Scientist: The target is a DUF7344 domain-containing protein from Halobacteriales: MAVEHGEGLPGHVVDDLLASPRRRRLLGILRREDRPVCLTELATELAAAGPDGSTEAVSAAERRAVEARLREEDVPKLLATDVVAYDSTLDALSLSGSAAQVEPRLADEP

The starting binder is an antibody Fv, numbered sequentially along each chain: VH: QVQLVQSGAEVKKPGASVKVSCKASGYDFTDYVLHWVRQAPGQGLEWMGYIYLEISLIKYNEKFKGKATMTSDTSASTAYMELSSLRSDDTAVYYCARLLDPLGPEIAYWGQGTTVTVSS VL: DIVMTQSPSTLSASVGDRVTITCKASQSIYSQLAWYQQKPGKAPKLLISDASTLQSGVPSRFSGSGSGTEFTLTISSLQPDDFATYFCQQNLNILFTFGQGTKLEIK

Predicted structure:
């Protein structure tokens, strides 16, 4: 399945990235903050959006579980597509060049 | 331990094609982007593109679009690079390469390289 | 494309010398730069990540510095094993580009 260089991401890739409510929420946070956001902070906010909905109820174990999923599943995809960039010194993510292809489809996210 | 083992050297005539293989071991083949990089004799490194099976994404450097075709066999943990309509300036060493880790963008694991020589 | 320009193209030096190789980016890449060493007939070896972070097993005589658009690789006291070609590489995005290389030769 070939992708044209310089034309941006194929539609099926954008659809796959945005199929995950967690990825959509993550991208919404990065858009709102408009600066690098560390993975620990992202994981805490994403965990608060879970079934209980309360940030005060987020345990360290819940945060660590979400953070592990981010590092293992979501972030590699977002990096490979150039939707986000990773700053290893800050352990933080920010929106990158391909984000322009996904931001319009995040209208309902935070 | 991560290993990338490439197919052996090839000598081809202009107009032929060649398919270079890269067998991965020591990690989950679909979870990492696999890059292809070439190096013409006495010259620098030139990024050709990558394949990322987890999301069915292949990206080519525009320079090699139409020349190179990247494919894979997931069951064999093997990636392929096919070069078509070979010319003498396609003579190079071709490397497959993988990032150090999923969050670090540095290339750390390199195949041993496959020399492709195109001569009449 | 982010263009990476290395200087010098060739550097002649003697064992014990302090050598410096420079890499310039056509736009800011913050600290997203790697340095590689390559010996003839071998694949490149990662030396330095994030502009200044030494990889495991790399001798401490190697160091990297810089941010933004200008970066340097320094070898404080050149050893016989250090005669090789050195490349910088931007990794701000996954569409990698490499410097042209600097061949470090024995004087």
């Amino acid at each position: 399945m070939a992708v044209e260089h310089g034309e941006g991401l194929p539609g099926h890739v954008v659809d796959d990235l945005l199929a995950s409510p967690r990825r959509r929420r993550l991208l919404g946070i990065l858009r709102r903050e408009d600066r690098p956001v560390c993975l620990t902070e992202l994981a805490t906010e994403l965990a608060a959006a879970g079934p209980d909905g309360s940030t005060e109820a987020v345990s360290a174990a819940e945060r660590r579980a979400v953070e592990a999923r981010l590092r293992e599943e979501d972030v590699p995809k977002l990096l490979a597509t150039d939707v986000v960039a990773y700053d290893s010194t800050l352990d933080a993510l920010s929106l990158s060049g391909s984000a322009a292809q996904v931001e319009p489809r995040l209208a309902d996210e935070p | 331990q991560v290993q990338l083992v490439q197919s052996g050297a090839e000598v081809k005539k202009p107009g032929a094609s060649v398919k270079v293989s890269c067998k991965a071991s020591g990690y989950d083949f679909t979870d990492y982007v696999l890059h292809w990089v070439r190096q013409a004799p006495g010259q620098g490194l030139e990024w050709m593109g990558y394949i990322y099976l987890e999301i069915s994404l292949i990206k080519y450097n525009e320079k090699f679009k139409g020349k190179a075709t990247m494919t894979s066999d997931t069951s064999a943990s093997t990636a392929y690079m096919e070069l078509s309509s070979l010319r003498s300036d396609d003579t190079a060493v071709y490397y497959c390469a993988r990032l150090l880790d999923p969050l670090g963008p540095e290339i750390a694991y390199w195949g041993q390289g496959t020399t492709v020589t195109v001569s009449s | 494309d982010i263009v990476m320009t290395q200087s010098p193209s060739t550097l002649s030096a003697s064992v014990g010398d302090r050598v410096t190789i420079t890499c310039k980016a056509s736009q800011s890449i913050y600290s997203q730069l790697a340095w590689y060493q390559q010996k003839p007939g071998k694949a490149p070896k990662l030396l330095i990540s994030d502009a200044s972070t030494l990889q495991s097993g790399v001798p401490s005589r190697f160091s990297g510095s810089g941010s933004g658009t200008e970066f340097t690789l320094t070898i404080s006291s050149l050893q016989p094993d250090d005669f090789a070609t050195y490349f910088c590489q931007q990794n701000l995005n996954i569409l990698f580009t490499f410097g042209q290389g600097t061949k470090l030769e024995i004087k």

Where do they meet?

Colleague: Heavy-chain CDR-H2 lies against target Pro10, His12 and Val13 and the helical residues Lys77, Ala80 and Thr81. CDR-H3 reaches target Arg71, Val75 and Pro76, while the light chain meets target Ala80, Tyr86 and Ser88. All structures and binding changes here are predictions, not measurements.

Scientist: The first step takes heavy-chain tyrosine 52 to glutamate and light-chain isoleucine 94 to leucine. Both originals touch target Ala80, and the tyrosine also meets Lys77. Verdict?

Colleague: Predicted to be strongly detrimental. No reliable pose emerges, but a charge may sit poorly against the methyl group of target Ala80.

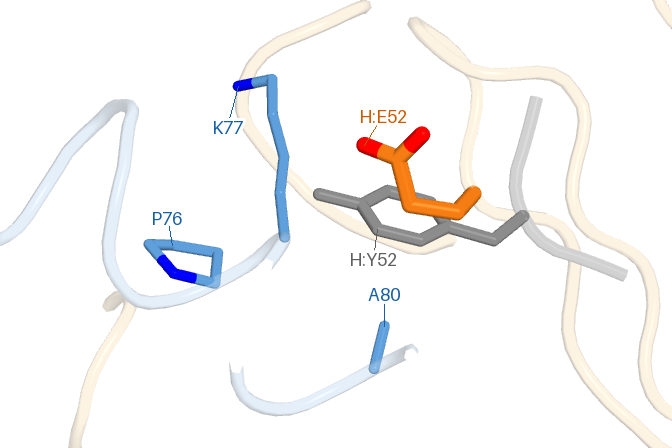
Heavy-chain tyrosine 52 (gray) to glutamate (orange), with target Pro76, Lys77 and Ala80 (blue). These views use one predicted model apiece and draw its polar contacts as dashes; the description keeps to bonds found in a majority of the models.

Scientist: What's the likely effect of heavy-chain proline 102 to tryptophan, with light-chain aspartate 50 to threonine and asparagine 93 to lysine? The originals respectively touch target Pro76, hydrogen-bond to Ser88 and graze Asp82.

Colleague: Likely a loss in binding. The geometry is uncertain; replacing a rigid proline with a bulky ring could disturb CDR-H3, but any of these mutations may contribute.

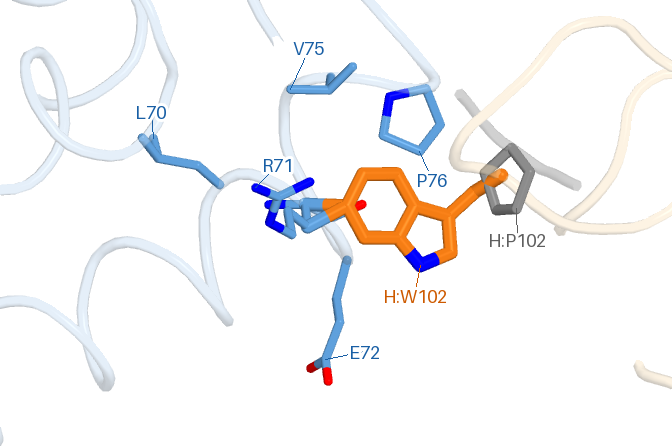
Heavy-chain proline 102 to tryptophan, with target Arg71, Val75 and Pro76.

Scientist: Next come heavy-chain serine 56 to tyrosine, isoleucine 58 to arginine and lysine 59 to leucine. The serine's backbone bonds to target His12, the isoleucine meets Ala2 and Val3, and the lysine touches His5. Stronger or weaker than the incumbent?

Colleague: Much weaker in the prediction, with no dependable placement. Larger side chains might disrupt this stretch's backbone hydrogen bonds to the target.

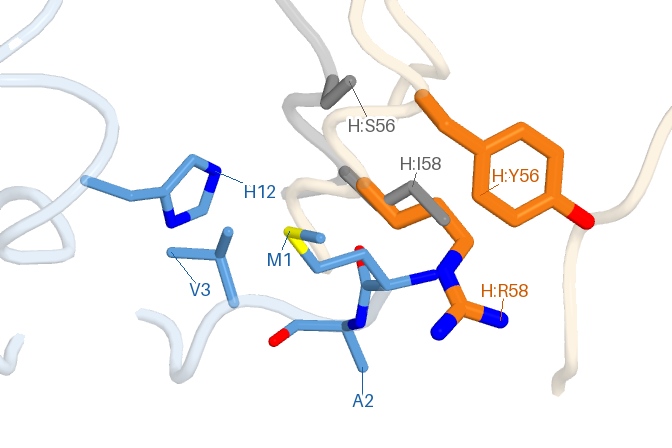
Heavy-chain serine 56 to tyrosine and isoleucine 58 to arginine, overlaid on the earlier pose with target Ala2, Val3 and His12.

Scientist: Heavy-chain Leu103 rests against target Arg71 and Val75, and light-chain Asp50 bonds to target Ser88. Verdict on leucine 103 to threonine with aspartate 50 to tyrosine?

Colleague: Detrimental, as computed. The new contacts are unclear. Smaller, more polar threonine may cover the hydrophobic patch less well, though the tyrosine could also be responsible.

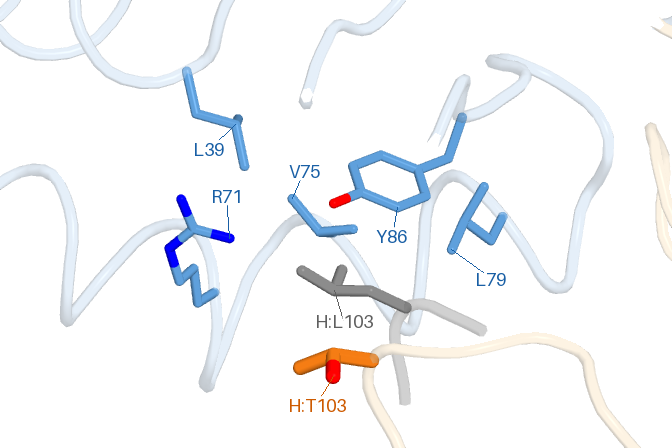
Heavy-chain leucine 103 to threonine, with target Arg71, Val75 and Leu79.

Scientist: Consider heavy-chain tyrosine 50 to aspartate and tyrosine 52 to arginine, plus light-chain asparagine 93 to serine. The first tyrosine hydrogen-bonds to target Ala80's backbone, the second touches Lys77 and Ala80, and the asparagine skims Asp82. Likely effect?

Colleague: Likely a large loss in binding, with the pose unresolved. Aspartate is probably too short for that hydrogen bond, and arginine may repel target Lys77.

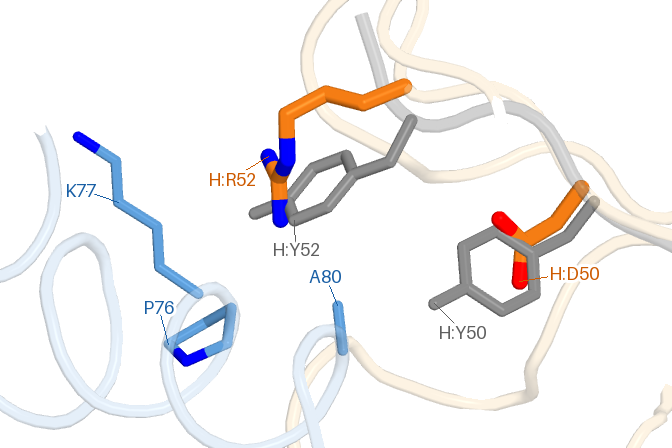
Heavy-chain tyrosine 52 to arginine and tyrosine 50 to aspartate, overlaid on the earlier pose with target Lys77 and Ala80.

Scientist: Now heavy-chain tyrosine 52 to glutamate, beside target Lys77 and Ala80, comes with light-chain asparagine 93 to arginine, near target Asp82. A stronger binder or a weaker one?

Colleague: A far weaker one is predicted, again without a trustworthy structure. Each variant with a charge at heavy-chain 52 fares badly, which suggests the site disfavors one, although none isolates it.

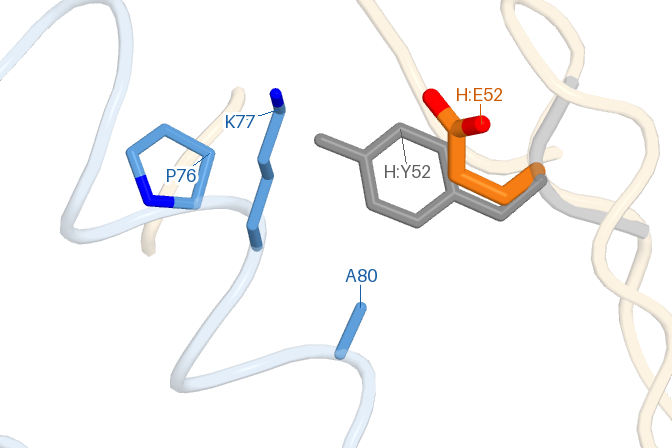
Heavy-chain tyrosine 52 to glutamate, overlaid on the earlier pose with target Pro76, Lys77 and Ala80.

Scientist: Verdict on heavy-chain tyrosine 52 to phenylalanine and isoleucine 55 to serine, with light-chain asparagine 93 to lysine? Both heavy-chain originals touch target Lys77, and the asparagine grazes Asp82.

Colleague: Strongly detrimental in the model, and the contacts can't be assigned. Serine may offer too little hydrocarbon to the stem of target Lys77, but the mutations aren't separated.

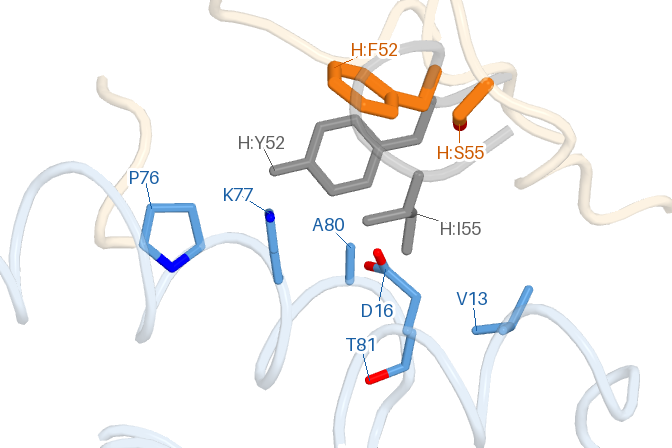
Heavy-chain tyrosine 52 to phenylalanine and isoleucine 55 to serine, overlaid on the earlier pose with target Asp16, Lys77 and Ala80.

Scientist: Heavy-chain Leu57 touches target Pro10, Val13 and Thr81, while light-chain Tyr30 has no consistent partner. What's the likely effect of leucine 57 to tyrosine with tyrosine 30 to arginine?

Colleague: Likely a gain in binding, and this replaces the starting design as the incumbent. Heavy-chain Tyr57 keeps those contacts and adds target Leu9, while light-chain Arg30 forms a salt bridge with target Asp87. Broader hydrophobic coverage, charge pairing or both apparently outweigh lost packing against target Ala2 and Glu4.

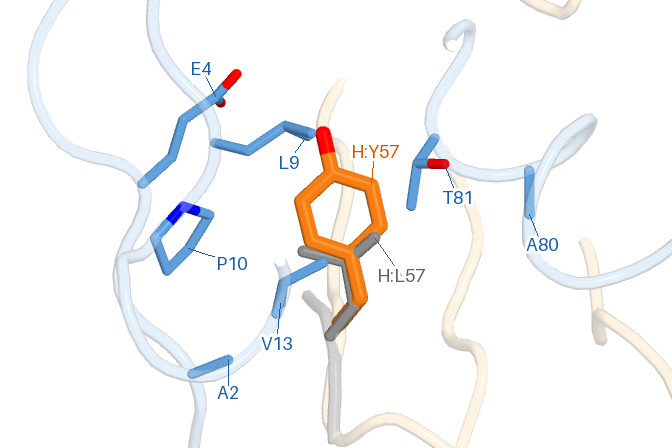
Heavy-chain leucine 57 to tyrosine, with target Leu9, Pro10, Val13 and Thr81.

Scientist: From there, take heavy-chain tyrosine 52 to proline and leucine 103 to tyrosine, plus light-chain arginine 30 to lysine. The tyrosine currently covers target Pro76, Lys77 and Ala80; the leucine meets Arg71, Val75, Pro76 and Tyr86; the arginine pairs with Asp87. Stronger or weaker?

Colleague: Expected to be much weaker, with no clear binding arrangement. Lysine preserves the charge, so I suspect proline distorts CDR-H2 or tyrosine crowds the CDR-H3 contact.

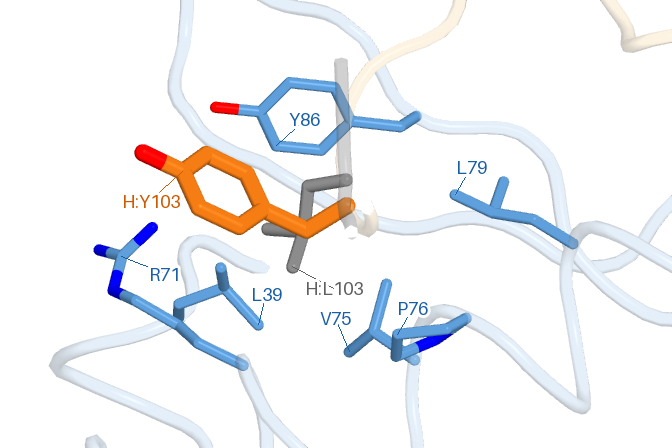
Heavy-chain leucine 103 to tyrosine, with target Arg71, Val75, Pro76 and Tyr86.

Scientist: Verdict on heavy-chain leucine 103 to isoleucine, at that same patch, with light-chain isoleucine 94 to leucine, against target Ala80?

Colleague: Predicted to be beneficial, and both carry forward. Heavy-chain Ile103 adds target Leu79, while light-chain Leu94 stays on target Ala80. Heavy-chain Tyr57 also reaches that alanine, and light-chain Gln32 gains a bond to target Ser88's backbone. Isoleucine's branching may fit the patch better, though either mutation could contribute.

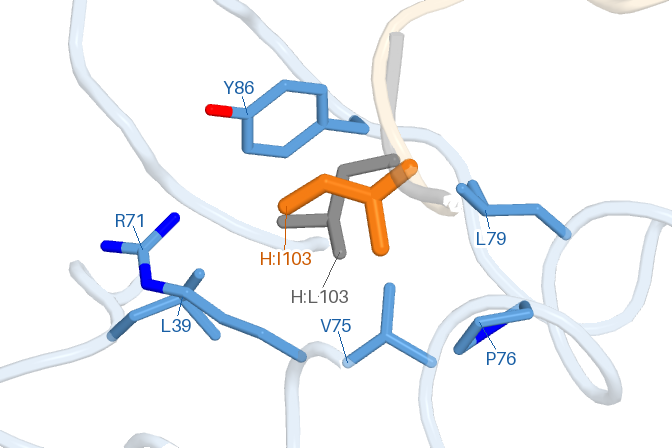
Heavy-chain leucine 103 to isoleucine, with target Val75, Pro76, Leu79 and Tyr86.

Scientist: Heavy-chain Tyr57 now spans target Leu9, Pro10, Val13, Ala80 and Thr81, and light-chain Gln32 bonds to target Ser88. Likely effect of tyrosine 57 to valine with glutamine 32 to tyrosine?

Colleague: Likely a large loss in binding. Valine only brushes the patch, the new tyrosine turns to target Asp87, and CDR-H2 loses its backbone bonds to target His12. Valine seems too short to bridge these target segments, and the light-chain change may add to the cost.

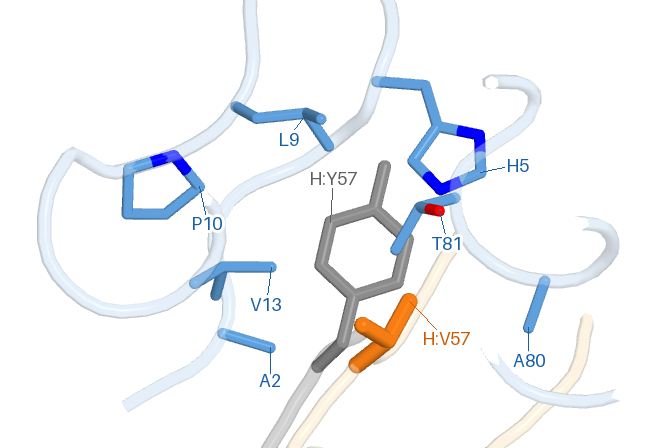
Heavy-chain tyrosine 57 to valine, with target Val13, Ala80 and Thr81.

Scientist: At that same patch, take heavy-chain tyrosine 57 to phenylalanine, together with heavy-chain leucine 99 to proline, where there's no stable target contact. Stronger or weaker?

Colleague: Far weaker, as modelled. The pose shifts, phenylalanine misses target Pro10, and other CDR-H2 contacts with target His12, Pro76 and Lys77 drop away. The missing hydroxyl could matter, or proline could reshape CDR-H3 without touching the target.

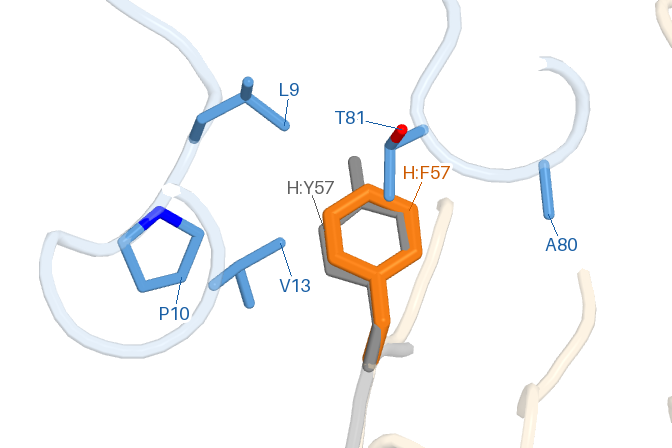
Heavy-chain tyrosine 57 to phenylalanine, with target Leu9, Pro10 and Val13.

Scientist: This step takes heavy-chain aspartate 31 to lysine, tyrosine 52 to phenylalanine and isoleucine 55 to leucine. The aspartate lacks a regular partner; the tyrosine covers target Pro76, Lys77 and Ala80; the isoleucine touches Lys77 and bonds through its backbone to His12. Verdict?

Colleague: Computed to be beneficial, so all three join the incumbent. Heavy-chain Leu55 adds target Asp16 and Leu17, phenylalanine keeps the ring's contacts, and the new lysine finds no lasting partner. Heavy-chain Glu54 loses its salt bridge to target Lys77. Leucine's extra packing is a plausible, unisolated explanation. The result also suggests phenylalanine isn't the main problem in the earlier serine-containing variant.

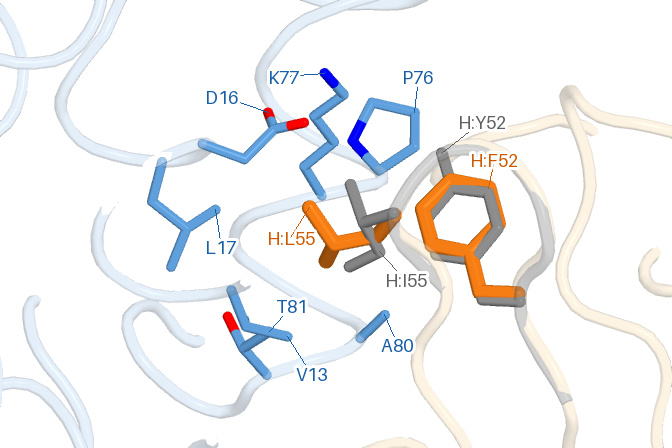
Heavy-chain isoleucine 55 to leucine and tyrosine 52 to phenylalanine, with target Asp16, Leu17, Lys77 and Ala80.

Scientist: What's the likely effect of heavy-chain isoleucine 58 to threonine and light-chain serine 31 to lysine? The isoleucine now has no persistent contact, and the serine grazes target Thr89.

Colleague: Likely no real change, so the incumbent stays. Neither replacement engages the target further, which probably explains it.

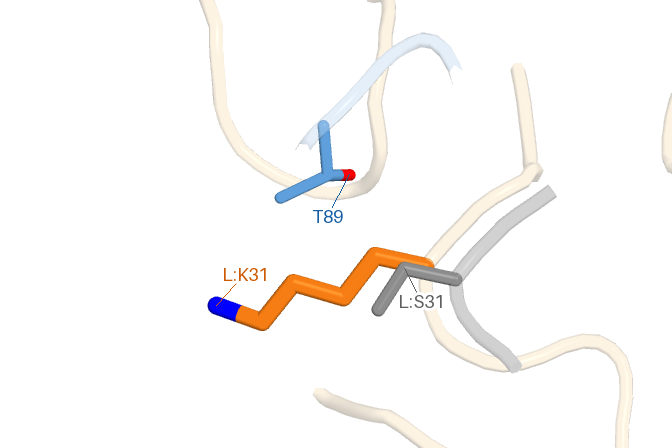
Light-chain serine 31 to lysine, with target Thr89.

Scientist: And heavy-chain leucine 53 to proline with glutamate 54 to glycine? Only the glutamate has a steady partner, target Lys77. Stronger or weaker?

Colleague: Neither; predicted binding is about equal, and neither mutation is kept. Glycine gives up that contact, while heavy-chain Pro102 gains one with target Pro76. The glutamate appears dispensable here.

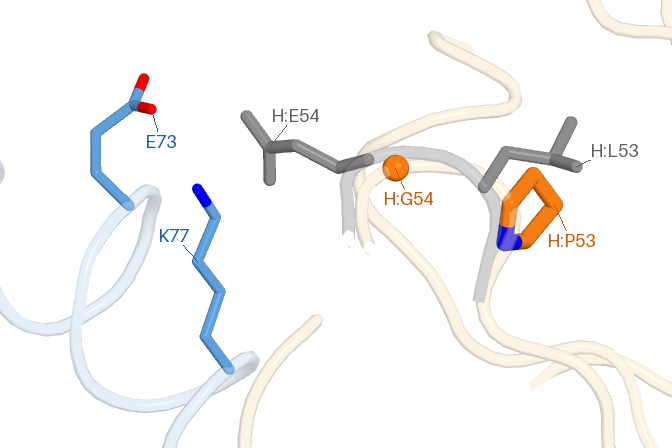
Heavy-chain glutamate 54 to glycine and leucine 53 to proline, with target Glu73 and Lys77.

Scientist: Verdict on heavy-chain glutamate 106 to aspartate, with light-chain serine 31 to lysine and phenylalanine 96 to leucine? The serine skims target Thr89; the others make no sustained contact.

Colleague: Neutral in the prediction, leaving the incumbent in place. All three positions remain peripheral, presumably with little to gain or lose.

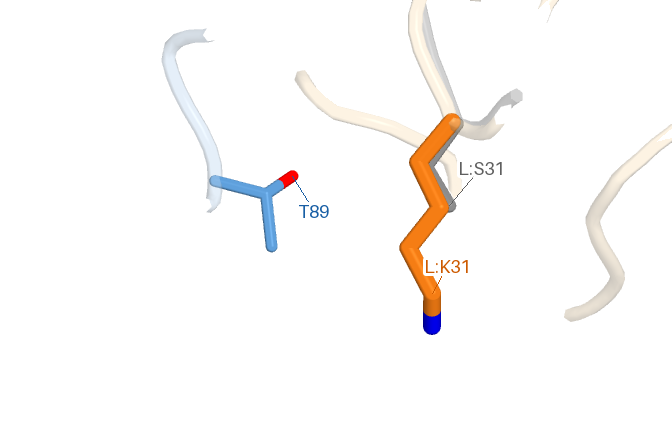
Light-chain serine 31 to lysine, shown beside target Thr89.

Scientist: Heavy-chain Phe52 covers target Pro76, Lys77 and Ala80, and light-chain Asp50 bonds to target Ser88. Likely effect of phenylalanine 52 to glutamine with aspartate 50 to histidine?

Colleague: Likely little change in binding, so the incumbent holds. Glutamine retains only target Ala80, and CDR-H2 loses contact with target Leu17 and a bond to His12. However, histidine touches and hydrogen-bonds to target Ser88 and Thr89, and heavy-chain Glu54 regains its salt bridge. Gains may offset losses, so a ring at heavy-chain 52 isn't indispensable.

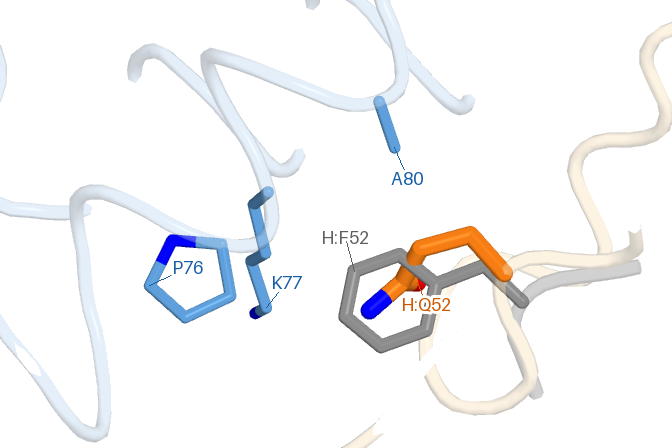
Heavy-chain phenylalanine 52 to glutamine, with target Pro76, Lys77 and Ala80.

Scientist: Take heavy-chain glutamate 54 to glycine and isoleucine 107 to leucine, plus light-chain serine 31 to arginine. The glutamate touches target Lys77, the isoleucine has no regular partner, and the serine brushes Thr89. Stronger or weaker?

Colleague: Neither; it's expected to bind comparably and isn't adopted. Glycine only skims target Asp16 and Lys77, the other replacements stay peripheral, and light-chain Leu94 picks up target Leu79. These small shifts seem to balance.

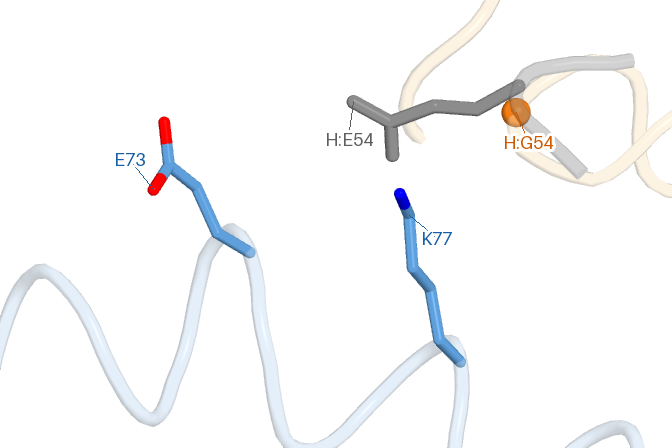
Heavy-chain glutamate 54 to glycine, with target Glu73 and Lys77.

Scientist: Which design is best overall?

Colleague: The incumbent, carrying heavy-chain Lys31, Phe52, Leu55, Tyr57 and Ile103, and light-chain Arg30 and Leu94. It is predicted to be far better than the start, with a confidently modelled interface: VH: QVQLVQSGAEVKKPGASVKVSCKASGYDFTKYVLHWVRQAPGQGLEWMGYIFLELSYIKYNEKFKGKATMTSDTSASTAYMELSSLRSDDTAVYYCARLLDPIGPEIAYWGQGTTVTVSS VL: DIVMTQSPSTLSASVGDRVTITCKASQSIRSQLAWYQQKPGKAPKLLISDASTLQSGVPSRFSGSGSGTEFTLTISSLQPDDFATYFCQQNLNLLFTFGQGTKLEIK

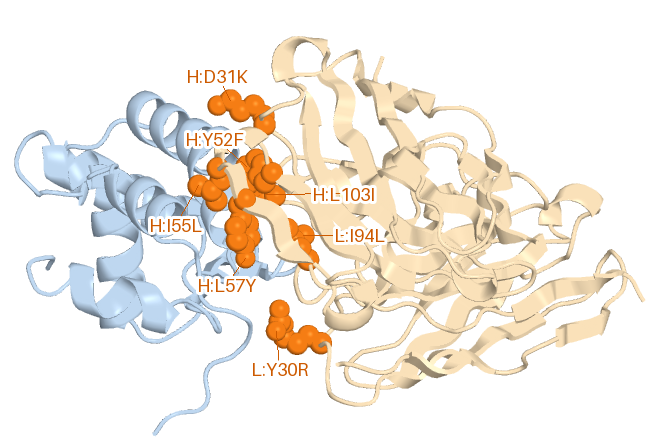
The final complex, with the target pale blue, the binder pale orange and side chains that differ from the start as orange spheres.

Scientist: So what does this target want?

Colleague: The predictions favor well-fitted hydrophobic side chains on its helical surface. In the heavy chain, that means Tyr57 spanning target Leu9, Pro10, Val13, Ala80 and Thr81; Leu55 reaching target Asp16, Leu17 and Lys77; and branched Ile103 against target Val75, Leu79 and Tyr86. Heavy-chain 52 suits an uncharged residue such as phenylalanine over target Ala80.

They also favor polar partners around that core. Light-chain Arg30 pairs with target Asp87, and light-chain Gln32 and Asp50 hydrogen-bond to target Ser88. Heavy-chain Tyr50 bonds to target Ala80's backbone, and the CDR-H2 backbone holds target His12. Heavy-chain 54 and light-chain 31 look tolerant.

Because the mutations come in groups, the warnings are inferences. In the heavy chain, the predictions favor avoiding aspartate at 50, charge or proline at 52, serine at 55, loss of tyrosine at 57, proline at 99, and threonine or tyrosine at 103.